# Shaping a minibinder for a Thermoplasmata methyltransferase domain protein

The target is a methyltransferase type 12 domain-containing protein from Thermoplasmata.

Target sequence: MVEKLARKLAGLSFIVWEYISTYSPNLAEVVINNYSKPVIKKEIDVVKIKKEDKFIQIGCGSMPYTSFIIAELTGADVVGIDVDLVAVKNAKKYVQRYKKNPSTRIRIMFGDGVNHDLSGFDVIMVSLGVEALEEVFENIMKTAKSDARIIFRNISRYDPRGIVPEDFVIKKILRHPFFWESVILSKRLNRDA

Starting binder sequence: HKFSPEYRQKAVDAIIRIVLNSPGPRAAFDEFMKLVERVQKELGFTKKEAFGELALVLAAQFA

Every structure and outcome here is a computed prediction, and binding has not been measured.

## Contacts along the binder's three helices

The first design mutates the binder's proline 25 to serine and scores below the starting sequence. At the beginning of helix 2, either residue lies against target Gly11 and Ile15, but with serine the binder shifts, and its Arg8, Val12 and Val57 lose contacts with the target's Phe178–Phe179 patch. Serine may give up the rigidity of the ring for too little in return. Proline stays.

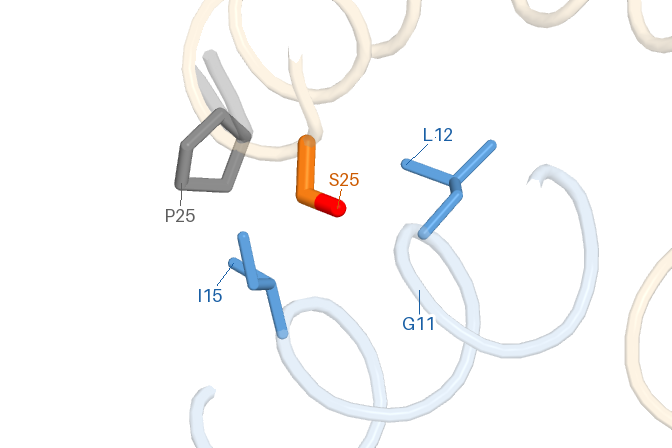
Proline 25 to serine, with the old side chain in gray, the new one in orange, and target Gly11, Leu12 and Ile15 in blue. These views use one predicted model apiece and draw its polar contacts as dashes; the description keeps to bonds found in a majority of the models.

Changing phenylalanine 62 to leucine scores level with the start. At the end of helix 3, leucine still meets target Trp17 and Tyr65, although contact with Ser13 and a backbone hydrogen bond to Thr66 disappear. A smaller hydrophobic group seems adequate in this arrangement, but it is not adopted.

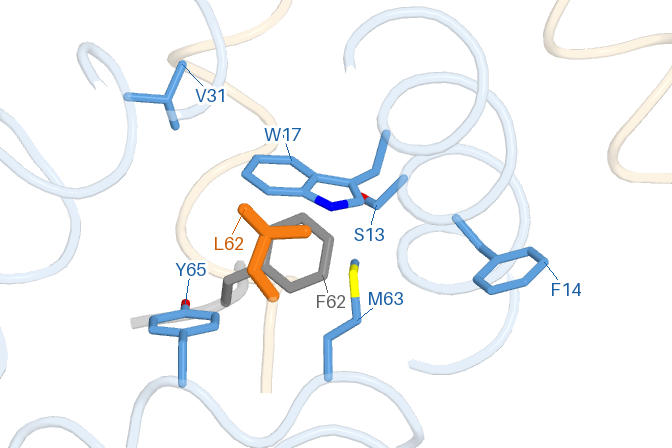
Phenylalanine 62 to leucine, with target Ser13, Trp17 and Tyr65.

With valine 19 to isoleucine, the design scores far below the start and is discarded. This helix 1 valine nestles among target Lys8, Leu9 and Leu12, whereas the mutant cannot be placed reliably on the target. The site may be too tight for an extra carbon, though there is no dependable structure to confirm it.

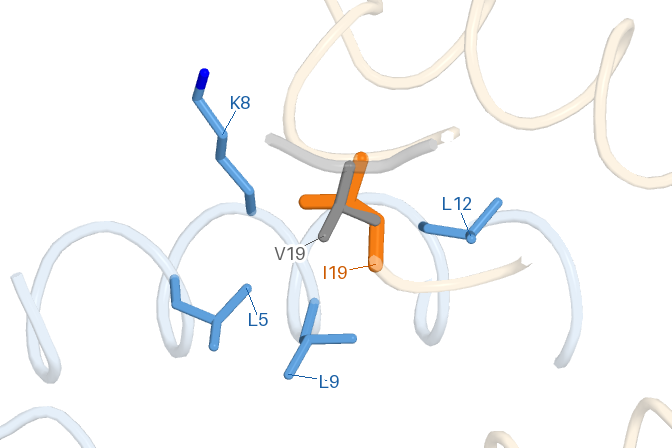
Valine 19 to isoleucine, with target Lys8, Leu9 and Leu12.

Mutating proline 25 to asparagine scores above the start, making this the best design so far. Residue 25 still touches target Gly11 and Ile15, but the binder settles differently. Its Arg26 now forms a salt bridge with target Asp84 and rests on Val86, and its Met33 reaches target Tyr19. These additions apparently outweigh lost contacts with target Tyr35, Phe178 and Phe179, so the benefit may arise largely away from the mutated residue.

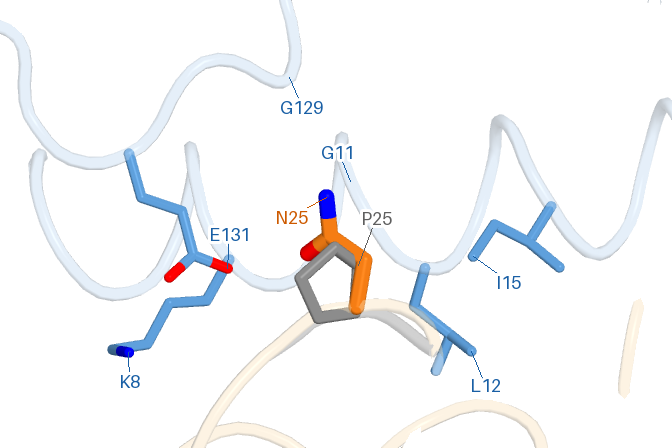
Proline 25 to asparagine, with the old binder overlaid on the new pose near target Gly11, Ile15, Gly129 and Glu131.

On this Asn25 background, phenylalanine 32 to isoleucine scores far below the best design so far. The ring extends from helix 2 to target Leu12 and Val16, and without it no trustworthy binding arrangement emerges. A shorter, branched side chain probably cannot span the same hydrophobic surface, so phenylalanine remains.

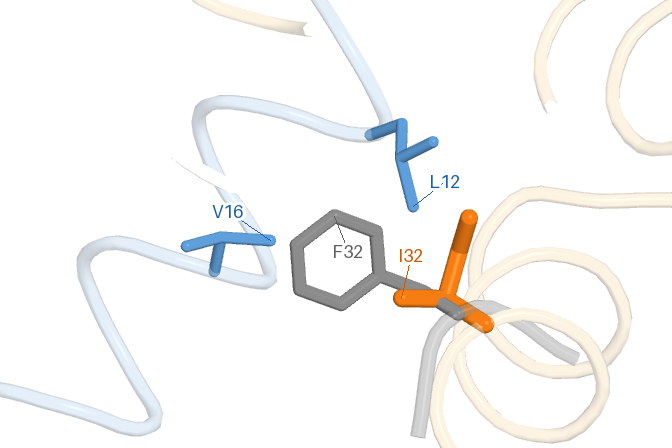
Phenylalanine 32 to isoleucine, with target Leu12 and Val16.

## The end of helix 1 and the adjoining loop

The mutation of glycine 24 to tyrosine scores about even with the best design so far and is not kept. Either loop residue only grazes target Glu131, so the large ring finds little to cover. Next door, binder Asn25 trades contact with target Ile15 for contact with Glu131 and a hydrogen bond to the Gly129 backbone.

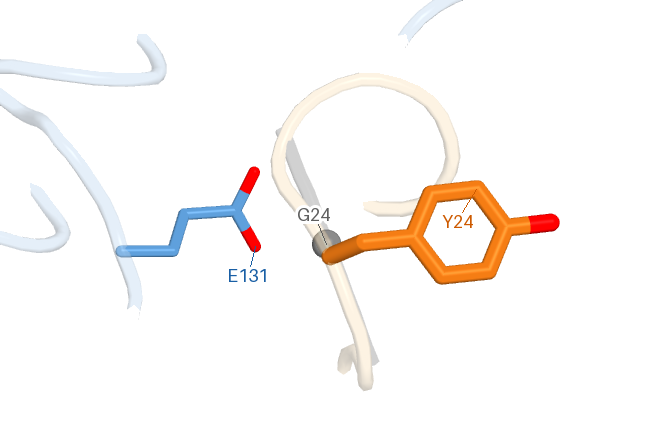
Glycine 24 to tyrosine, with target Glu131.

Changing leucine 20 to tyrosine also scores level and is set aside. Leucine on helix 1 leans against target Leu5, which tyrosine hardly reaches. That loss may be offset as binder Asn25 gains a hydrogen bond to target Glu131 and binder Phe62 meets target Ser13.

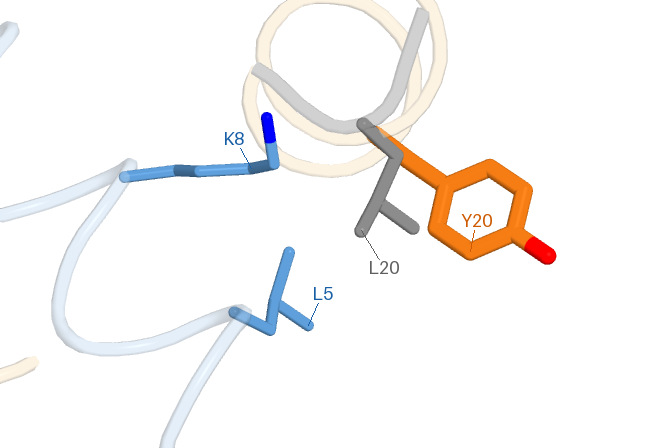
Leucine 20 to tyrosine, with target Leu5 and Lys8.

The next design combines leucine 20 to glutamate with glycine 24 to asparagine, and scores far above the best design so far. Both mutations are carried forward. Locally, little changes: Glu20 lies against target Leu5, and Asn24 only brushes target Glu131. Binder Asn25, however, leaves target Ile15 and hydrogen bonds to both Glu131 and the Gly129 backbone. An amide can donate and accept hydrogen bonds, and engaging both partners together may explain the gain. Neither mutation is tested alone, so the credit cannot be divided.

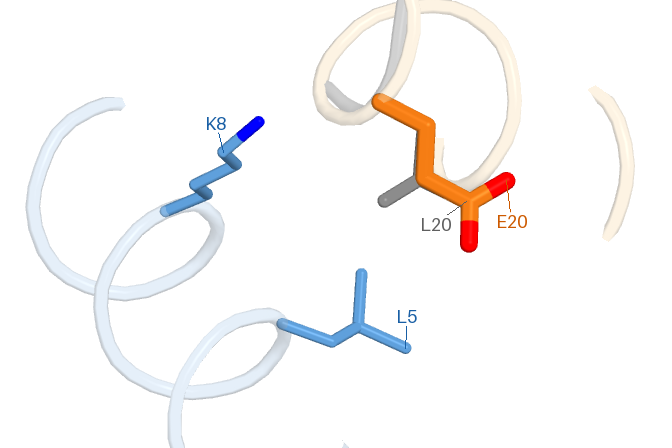
Leucine 20 to glutamate, with target Leu5 and Lys8.

## Helix 3 and the target's N-terminal helical face

Pairing glutamate 20 to methionine with leucine 58 to serine scores far below the best design so far, and both are dropped. Met20 keeps contact with target Leu5 and adds Lys8. On helix 3, Leu58 fits among target Leu9, Leu12, Ser13 and Val16, while serine offers only a hydrogen bond to Ser13. Lost hydrophobic packing is a likely cause, although the pair does not isolate it.

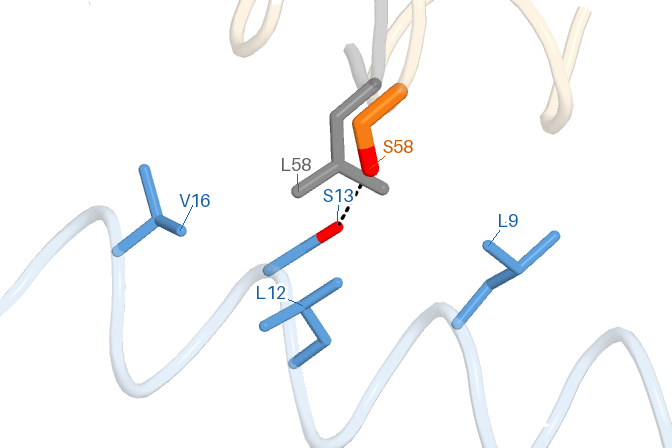
Leucine 58 to serine, with target Leu9, Leu12, Ser13 and Val16.

With phenylalanine 62 to tyrosine, the design scores below the best design so far. In the binder's present position, Phe62 touches target Leu9, Ala10, Ile155 and Phe179. Tyrosine exchanges the latter two for Ser13, while binder Ala63 picks up target Phe179. The added hydroxyl may suit these largely nonpolar surroundings poorly, and phenylalanine is retained.

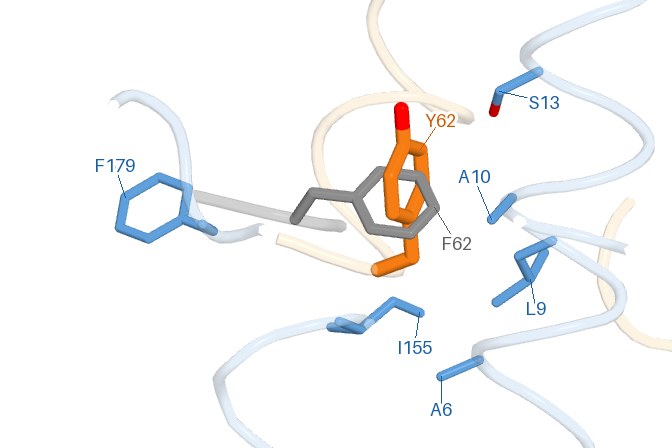
Phenylalanine 62 to tyrosine, with target Leu9, Ala10, Ser13, Ile155 and Phe179.

Mutating leucine 58 to tyrosine scores far below the best design so far and is rejected. Tyrosine hydrogen bonds to the backbone of target Lys8 but keeps only Leu12 of leucine's partners. Helix 1 also loses contacts with target Leu5 and Leu12, suggesting that the bulky ring pushes the surfaces apart. A new salt bridge from binder Arg26 to target Glu18 does not compensate.

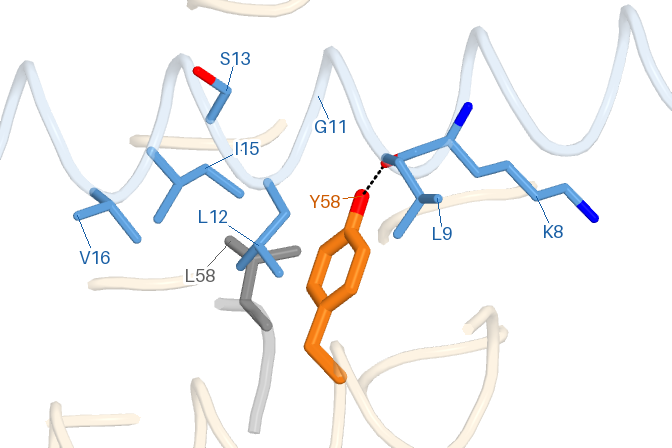
Leucine 58 to tyrosine, with target Lys8, Leu9, Leu12, Ser13 and Val16.

## The polar edge and the neighboring hydrophobic face

Reverting asparagine 25 to proline scores far below the best design so far, so asparagine stays. Proline still touches target Gly11, but it has neither a polar side chain nor a backbone NH, and the hydrogen bonds to target Gly129 and Glu131 vanish. The binder moves, and its Arg26 leaves target Asp84 and Val86. Asn25 thus appears to help position its neighbor.

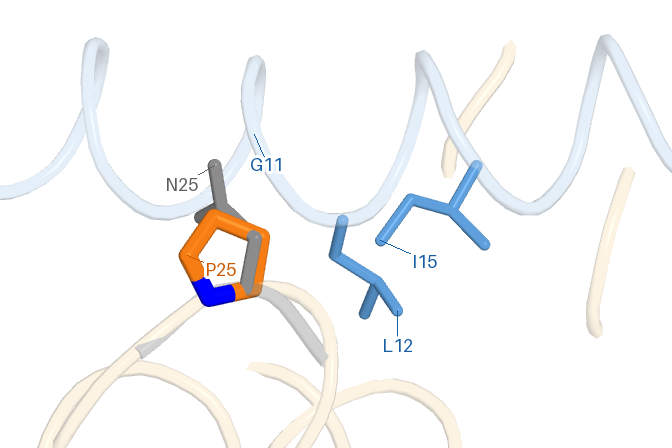
Asparagine 25 to proline, with the old binder overlaid on the new pose near target Gly11, Leu12 and Ile15.

The design carrying isoleucine 15 to phenylalanine scores far below the best design so far and is discarded. This helix 1 isoleucine only skims target Leu9 and Leu12, and phenylalanine skims Leu9 alone. Yet binder Glu20, Arg26 and Leu58 lose contact with target Leu5, Ile15 and Val16, respectively. Losses on all three helices suggest that the ring disturbs the binder's own packing.

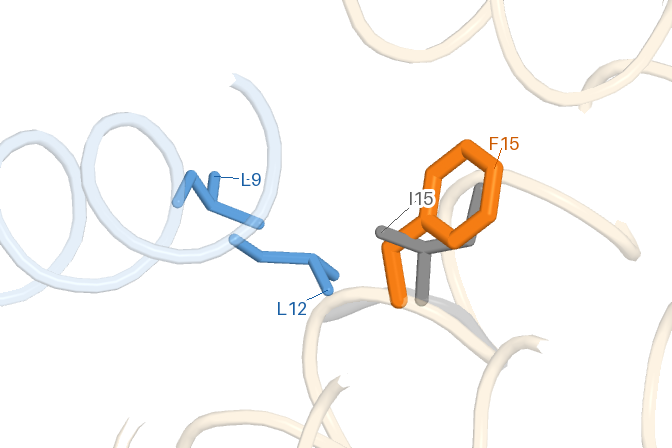
Binder isoleucine 15 to phenylalanine, with target Leu9 and Leu12.

Changing lysine 47 to arginine scores on a par with the best design so far. The helix 3 lysine makes only glancing contact with target Tyr19, and arginine finds no lasting partner on the target. With the charge conserved, little seems to be at stake, and lysine remains.

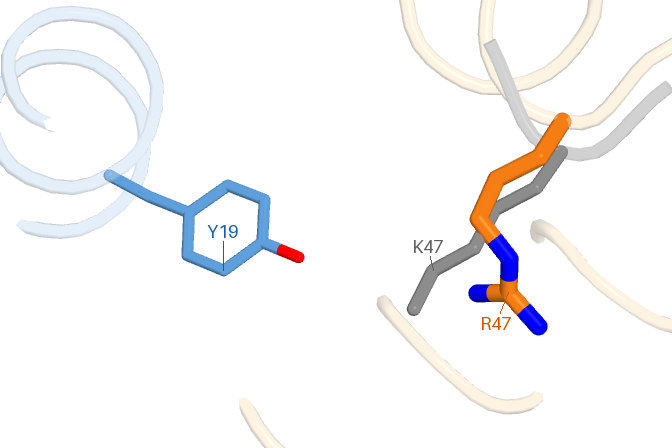
Lysine 47 to arginine, with target Tyr19.

With arginine 26 to leucine, the design scores far below the best design so far. Leucine cannot form the salt bridge to target Asp84, loses Val86 and scarcely reaches Ile15. The binder shifts, and its Asn25 loses the hydrogen bonds to target Gly129 and Glu131. The dependence between binder positions 25 and 26 seems to run both ways, and arginine is kept.

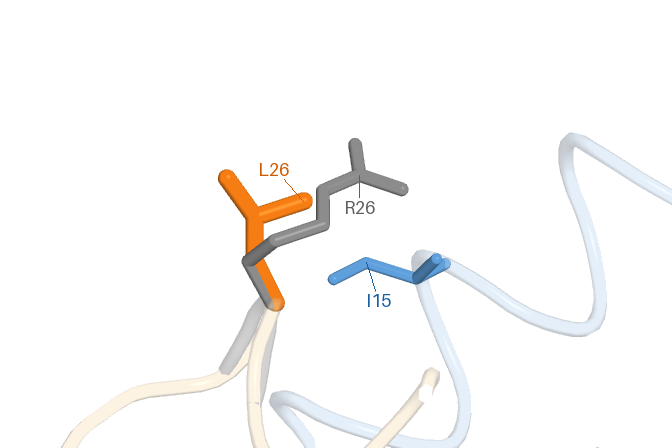
Arginine 26 to leucine, with the old binder overlaid on the new pose near target Ile15.

Together, phenylalanine 29 to leucine and phenylalanine 51 to tyrosine score below the best design so far, and neither is adopted. On helix 2, Leu29 holds target Ile15, Val16 and Tyr19 but loses Leu12. On helix 3, Tyr51 keeps target Ile20 but loses Val16 and Tyr19. Both cover less of the hydrophobic face, so either could be responsible.

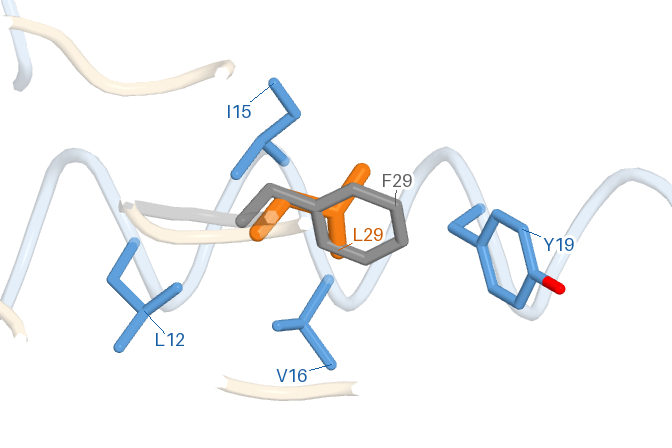
Phenylalanine 29 to leucine, with target Leu12, Ile15, Val16 and Tyr19.

Mutating asparagine 25 to lysine scores far below the best design so far and is rejected. Despite its positive charge, lysine forms no salt bridge with target Glu131 and instead lies against Gly11 and Ile15. The asparagine's hydrogen bonds are lost, the binder moves, and its Arg26 again parts from target Asp84 and Val86. Hydrogen bond geometry appears to matter more here than opposite charge.

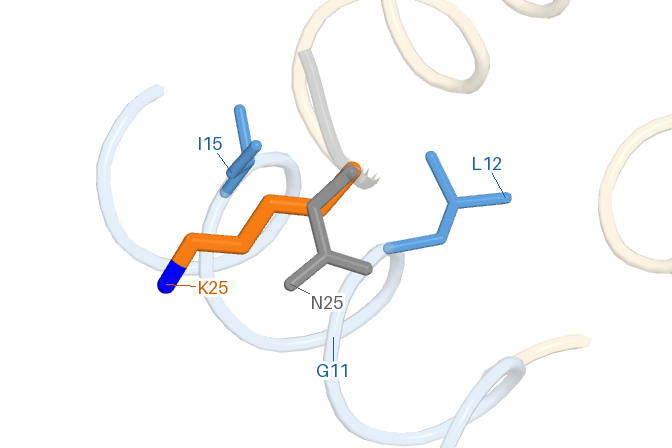
Asparagine 25 to lysine, with the old binder overlaid on the new pose near target Gly11, Leu12 and Ile15.

Changing phenylalanine 51 to leucine scores above the best design so far and is kept. Leucine retains target Tyr19 and Ile20 but gives up Val16. Elsewhere, binder Phe62 gains target Ser13, and binder Arg26 loses target Ile15. A compact nonpolar side chain may seat helix 3 more comfortably, but the contacts do not clearly explain the gain.

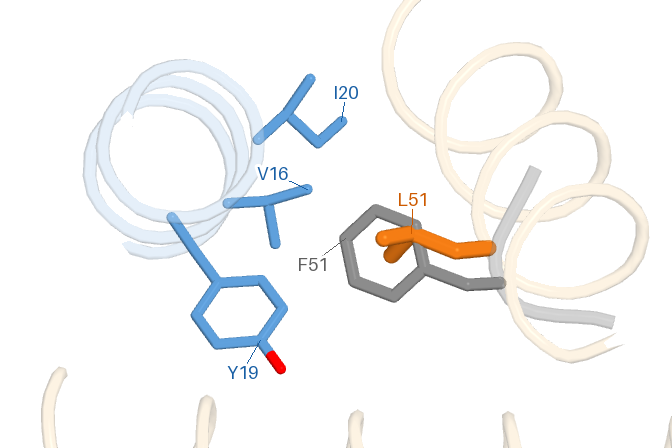
Phenylalanine 51 to leucine, with target Val16, Tyr19 and Ile20.

## The interface as a whole

This last design is the best overall, scoring far above the start with a confidently predicted interface. It carries leucine 20 to glutamate, glycine 24 to asparagine, proline 25 to asparagine and phenylalanine 51 to leucine.

Final binder sequence: HKFSPEYRQKAVDAIIRIVENSPNNRAAFDEFMKLVERVQKELGFTKKEALGELALVLAAQFA

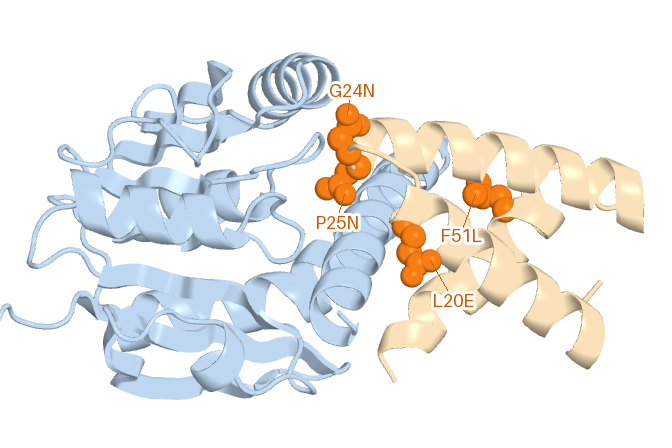
The final complex, with the target in pale blue, the binder in pale orange and the side chains that differ from the start as orange spheres.

The predictions favor closely fitted hydrophobic side chains along the target's helical face from Leu5 to Ile20. On the binder, these are valine at 19, phenylalanine at 32 and 62, and leucine at 51 and 58. Phe29 also covers this face, though its contribution is not isolated, and leucine at 62 is tolerated in the starting arrangement.

At the polar edge, they favor binder Asn25 hydrogen bonding to target Gly129 and Glu131, with binder Arg26 paired to target Asp84. Binder Glu20 and Asn24 are favored as a pair, possibly because they support this network.

The changes to avoid in the binder, by these predictions, are added bulk at 15, 19 or 58, isoleucine at 32, tyrosine at 62, probably serine at 58, and loss of either Asn25 or Arg26. On the hydrophobic face, a new hydrogen bond is not expected to repay the packing it displaces.